User: An acetyltransferase from an unclassified Arthrobacter offers a surface where charged, polar and greasy side chains lie close together. How can a nanobody bury the greasy ones without stranding the others away from water?
The target: MTTISESIPPTAEALTLYAAVGWTAYTRDPARLERSLAGSHLVLTARDDAGTLLGLARTVSDGESICYLQDILVAPAARRSGIGRALLQDIRHRYQQCMFLALTTDAEGTPDATGSHPFYASMGFRRHADLGLAAFGLRP
The starting nanobody: QVQLQESGGGLVQAGGSLRLSCAASGSSISDYDITWYRQAPGKQREWVATMLPDGNEVYASSVEGRFTLSRDNAKNTVYLQMNSLKPEDTAVYYCNLFKDGEDYWGQGTQVTVSS

Folding the sequences together gives this model.
Amino acid sequence: MTTISESIPPTAEALTLYAAVGWTAYTRDPARLERSLAGSHLVLTARDDAGTLLGLARTVSDGESICYLQDILVAPAARRSGIGRALLQDIRHRYQQCMFLALTTDAEGTPDATGSHPFYASMGFRRHADLGLAAFGLRP
Amino acid sequence: QVQLQESGGGLVQAGGSLRLSCAASGSSISDYDITWYRQAPGKQREWVATMLPDGNEVYASSVEGRFTLSRDNAKNTVYLQMNSLKPEDTAVYYCNLFKDGEDYWGQGTQVTVSS
């Protein structure tokens, strides 16, 4: 049984989860992860009955014009339990009045896209191009 | 054509219990994410609980330990057992089925918890 809460987990728990999914940009800079979580508009945690952190989602948003889904991650041992879907459903409904809910994910044709693209499509997301948009990025 | 009908709402004293039902027609509930939402007057709709196709249950922290999902596939019906009700649980409760980007909604059932 899983409980979703609006909460920022202790940084040590967050680091364990981010490390388990291989997100090394966060794990090699714990202070940045701590500040990122604190600066998020919303942080959702999913925990089992024992209190184990199984998943996390976080957003950047003004609550009105845009909600950007920055992170959604599920512990490998808890995948296929639907936790990622439940987190994203909660976010879809919390931000249903925003003009746009957006994310970026793995590029088409990469190994990780095989799982992520069907997941987001099944949740009702469309590619930016299908919405008449293009996504631009810059690494400073 | 999937259609949903909620029932079981009503007026109850704080600390009491209610059992909501959501009867589906037009498709089997077993293939859907089954979700209860609630909306109090003047507030945004709030996610309450989801039952996944594999039977896993996920609850909002505000209702965990008080509310319990169940389903009867033979009756194509999902239930929300609500115990230890509080005035802040007062809302219209909506049943939702979700699959492959499509939502199906019932019309809702009113729950009123008096102090």

Model: It needs a snug nonpolar fit, plus partners for the polar groups it covers. All structures and mutation effects here are computed by modelling, not measured. Nanobody numbering is sequential along the chain. The starting sequence, our first working design, has no reliably modelled binding position.

User: What does G101S do in the binder's CDR3?

Model: Predicted affinity decreases. Serine adds a hydroxyl and restricts the backbone, but neither version docks convincingly, so contacts offer no explanation.

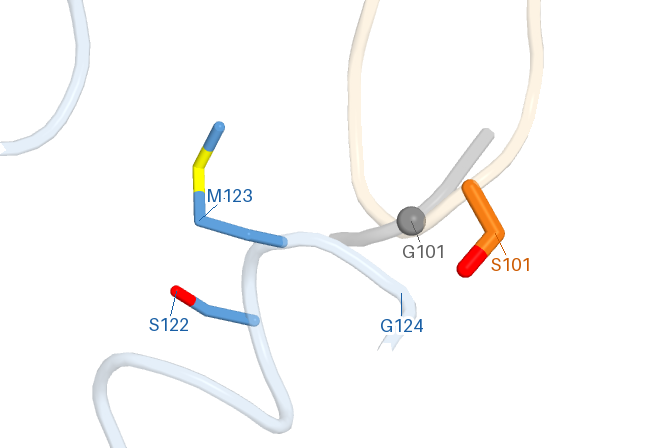
G101S near target S122, M123 and G124, with the old side chain gray, the new one orange and target residues blue. These views use one predicted model apiece and draw its polar contacts as dashes; a bond that most other predictions lack is treated as absent in the text.

User: And F98W+D103K, also in CDR3?

Model: This mutant underperforms in silico. It enlarges a ring and reverses a charge, but the placement stays uncertain and their effects cannot be separated.

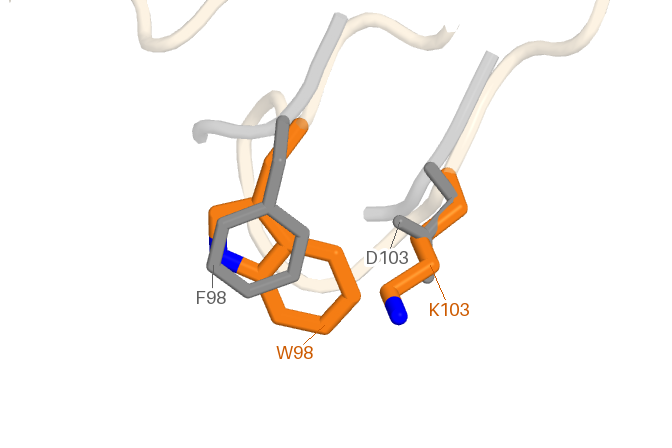
F98W+D103K, with the old binder laid onto the new pose and no target residue close enough to draw.

User: What about F98E?

Model: Predicted affinity is lower. An acid replaces a hydrophobic ring, with no dependable pose to show why that matters.

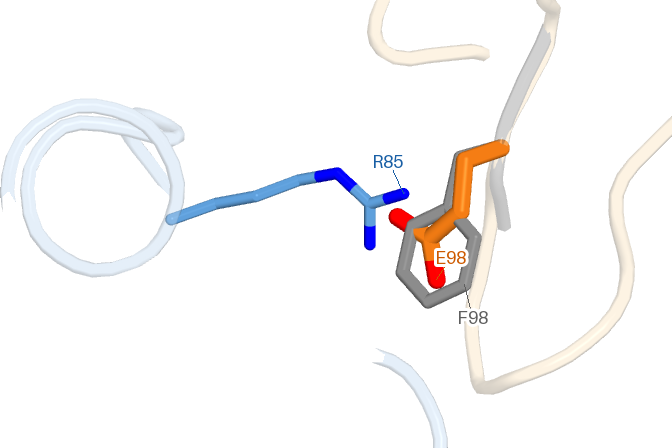
F98E near target R85, with the old binder laid onto the new pose.

User: How does D100V fare?

Model: It is a poorer predicted binder. Trading this CDR3 acid for a small greasy side chain leaves the docking unresolved.

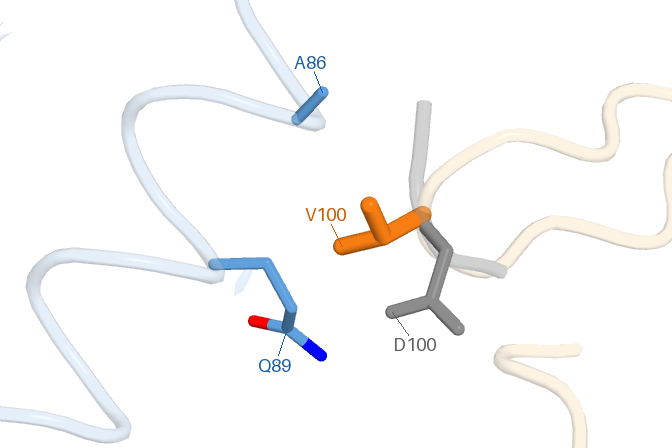
D100V near target A86 and Q89, with the old binder laid onto the new pose.

User: And D33S in CDR1?

Model: It is predicted to be damaging. Serine removes a negative charge, though there are still no trustworthy contacts to compare. The starting sequence remains the working design.

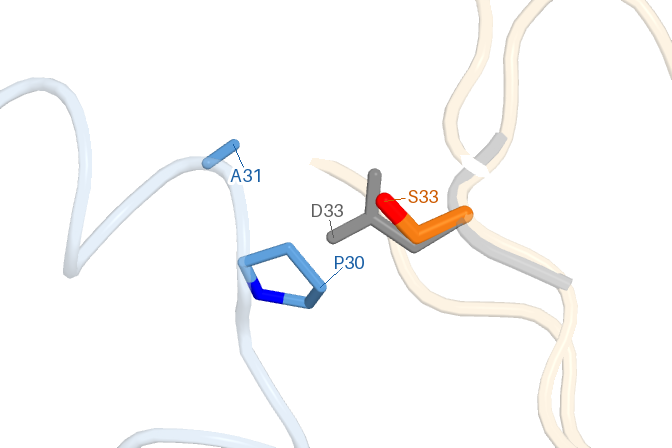
D33S near target P30 and A31, with the old binder laid onto the new pose.

User: What happens with L52F in CDR2?

Model: Predicted affinity increases, and a credible pose emerges. Binder F52 rests against G82, R85 and A86, where a target loop enters a helix. Glycine and alanine leave a shallow surface that a flat ring may cover better than leucine, alongside the arginine's long side chain. L52F joins the working design.

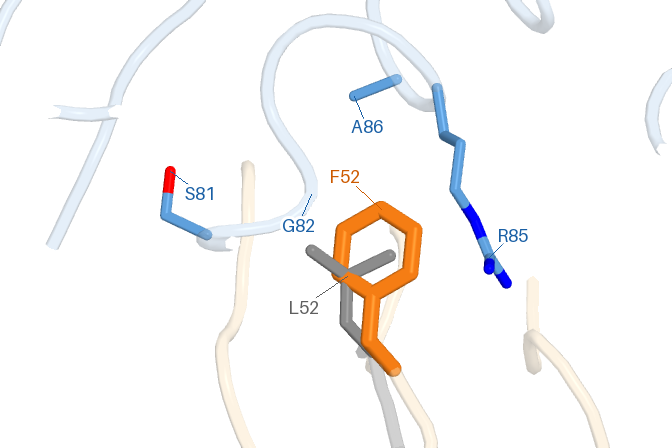
L52F with target S81, G82, R85 and A86.

User: And V58I, further along CDR2?

Model: Predicted affinity is much higher. Valine already touches target T2, I4 and A86; isoleucine keeps these and also reaches G82 and I83. Its extra carbon probably fills a nonpolar gap between the target's N-terminal strand and the helix. V58I is carried forward.

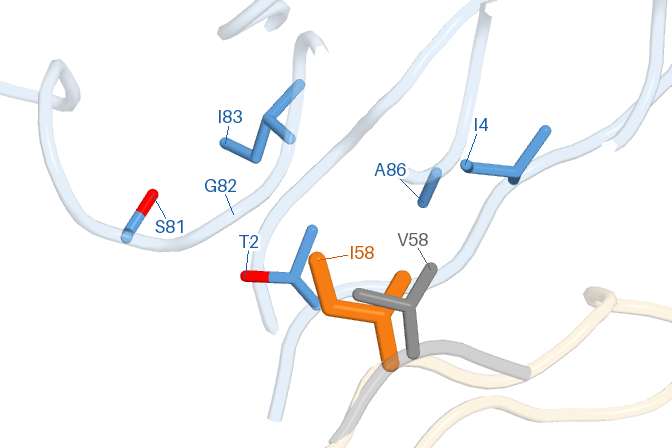
V58I with target T2, I4, S81, G82, I83 and A86.

User: What does S30G do in CDR1?

Model: It is predicted to be tolerated, with essentially no change. Neither residue makes lasting contact with the target, so the hydroxyl seems dispensable. The working design keeps serine.

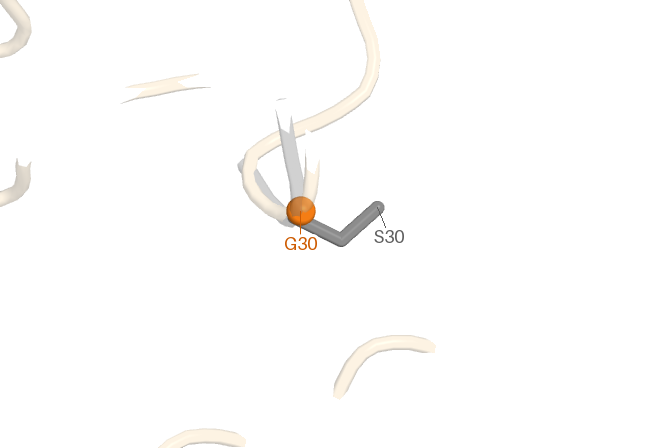
S30G, with no target residue close enough to draw.

User: What about D33S+F98Y?

Model: Predicted affinity decreases sharply, and the pose becomes unreliable. In the working design, binder D33 forms a salt bridge with target R85, while binder F98 lies against target Q89, R92 and M123. Serine cannot supply that charge, and tyrosine may push a hydroxyl into a packed space. Either could be responsible, although D33S alone also underperformed earlier.

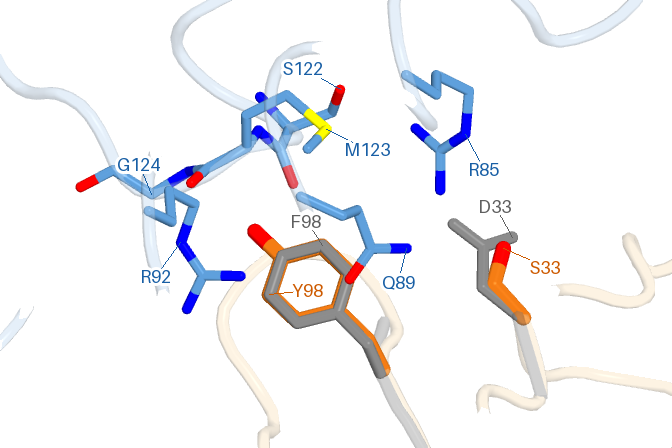
D33S+F98Y laid onto the earlier design's pose, with target R85, Q89, R92, S122, M123 and G124.

User: And D100G?

Model: This is a far poorer predicted binder. Both aspartate and glycine only graze target S122, so the contacts do not explain it. Since valine also underperformed here, aspartate may help shape CDR3 or contribute a useful charge.

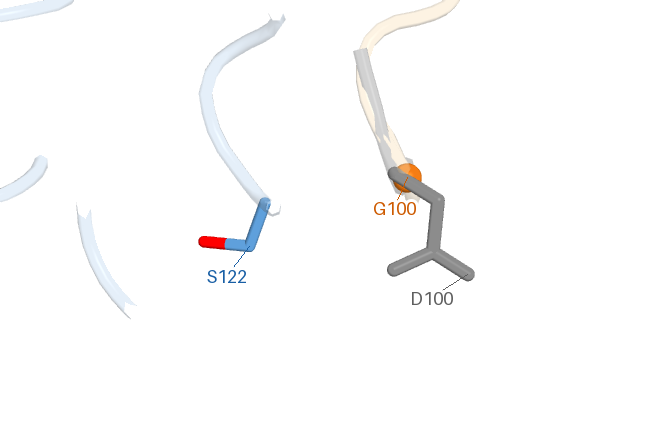
D100G beside target S122.

User: How does E57T fare in CDR2?

Model: Predicted affinity is lower. Glutamate brushes target T2, whereas the shorter, neutral threonine has no persistent contact. So faint a touch hardly accounts for the result, and E57 stays.

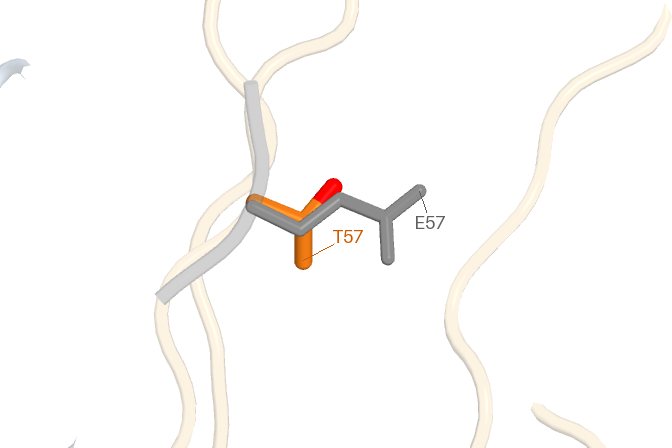
E57T, with no target residue close enough to draw.

User: What about I34M+F98L, in CDR1 and CDR3?

Model: The pair outperforms the working design in silico. Position 34 has no stable target contact before or after. Binder L98 keeps target M123 but gives up phenylalanine's contacts with Q89 and R92. Meanwhile, framework Y37 exchanges its hydrogen bond to target H93 for bonds to the side chain and backbone of Q89, and framework W47 gains packing against target A86.

The smaller leucine may let the framework settle against the helix, or methionine may adjust the nanobody from within. Neither is tested alone, and both enter the working design.

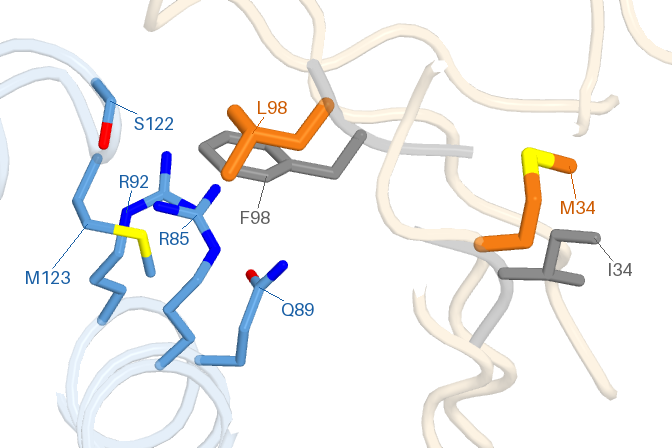
I34M+F98L with target R85, Q89, R92, S122 and M123.

User: And L98S+D100T?

Model: These are predicted to be severely damaging, leaving no convincing pose. Serine is a small, polar substitute for the leucine against target M123, and threonine removes the aspartate skimming target S122. Lost hydrophobic packing is plausible, but other replacements of D100 underperform too, so the cause stays open.

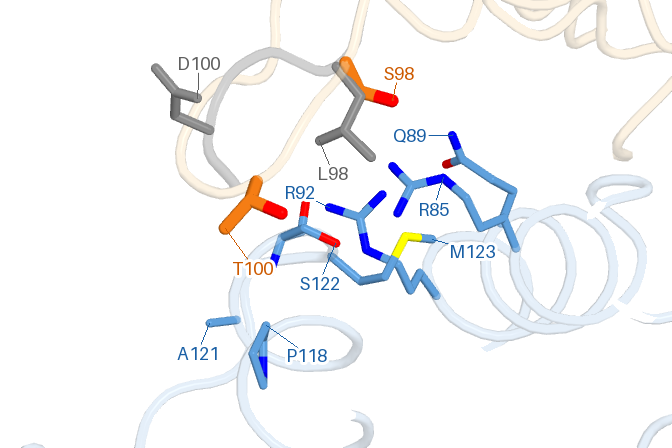
L98S+D100T laid onto the earlier design's pose, with target R85, Q89, R92, P118, A121, S122 and M123.

User: What does I58T+D103Y do?

Model: Predicted affinity is much lower, and the docking becomes uncertain. Threonine brings a hydroxyl to the largely nonpolar niche that binder I58 fills around target I4, I83 and A86. Binder D103 has a salt bridge to target R92 and a hydrogen bond to H93, and tyrosine lacks its charge. Either change, or both, could explain the loss.

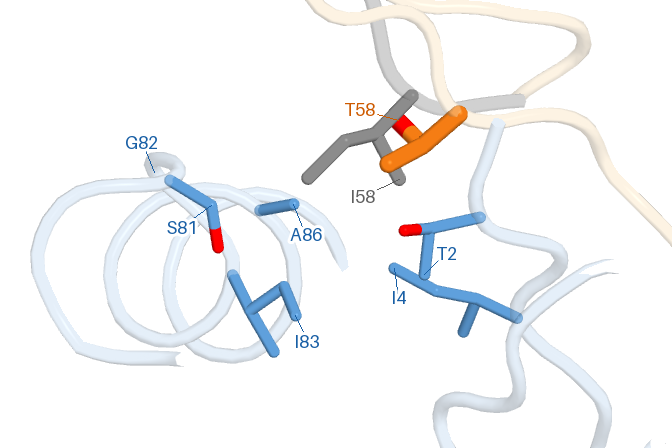
I58T with target T2, I4, S81, G82, I83 and A86.

User: And F52H+D103E?

Model: This mutant underperforms heavily in silico. Binder E103 preserves the links to target R92 and H93. Binder H52 touches target S81 and G82, losing phenylalanine's packing on R85 and A86. Binder Y37 also loses its hydrogen bonds to target Q89, and W47 its packing there. New contacts from binder D33, T35 and N56 to target R85, Q89 and S81, respectively, apparently do not compensate.

The smaller, more polar ring may fit poorly, though the longer acid could also shift the interface. Neither mutation is kept.

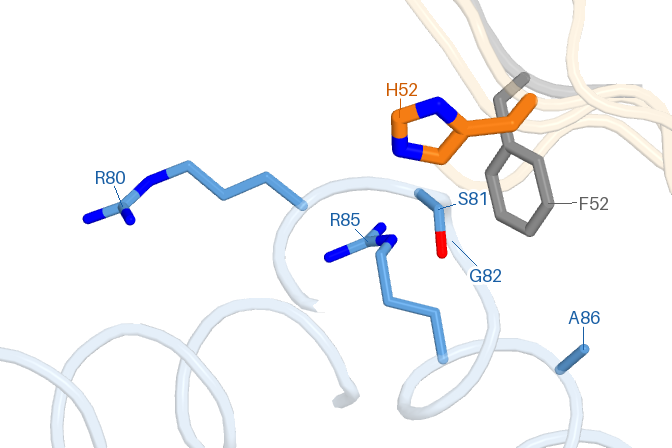
F52H with target R80, S81, G82, R85 and A86.

User: Which design comes out best overall?

Model: The one carrying I34M+L52F+V58I+F98L. Its predicted affinity is far higher than the start's, and its interface is modelled with confidence.
Its sequence: QVQLQESGGGLVQAGGSLRLSCAASGSSISDYDMTWYRQAPGKQREWVATMFPDGNEIYASSVEGRFTLSRDNAKNTVYLQMNSLKPEDTAVYYCNLLKDGEDYWGQGTQVTVSS

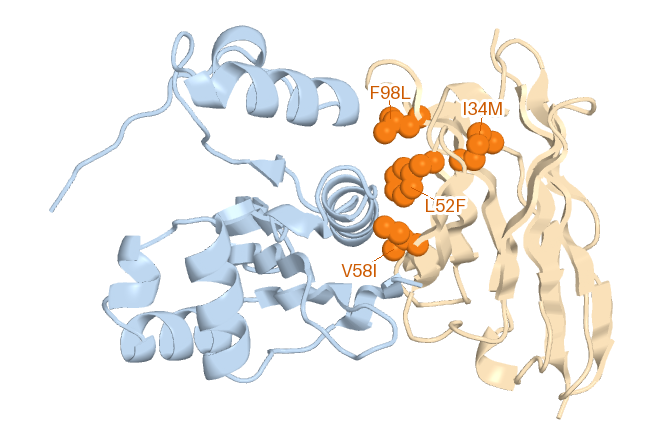
The final complex, with the target pale blue, the binder pale orange and side chains differing from the start as orange spheres.

User: So what does this target want from a binder?

Model: The predictions favor a hydrophobic centre in CDR2: phenylalanine at 52 over target G82, R85 and A86, and isoleucine at 58 between strand and helix. These have the clearest support from single mutations. Leucine at 98, accompanied by M34, covers target M123.

Around that centre, they favor acids facing arginines: binder D33 opposite target R85, and binder D103 opposite target R92 and H93. The framework also contributes, with Y37 hydrogen bonding to target Q89, W47 packing against target I4, A86, Q89 and D90, and W105 against target H93. Backbone hydrogen bonds, which depend more on shape than on side chains, join binder Y59 and S61 to the target's N-terminal strand, and binder G101 to target S122.

The predictions argue against removing those acids or placing polar residues at 52, 58 or 98, though much of that evidence comes from paired mutations. They also favor leaving E57, D100 and G101 alone, even where direct contact is faint.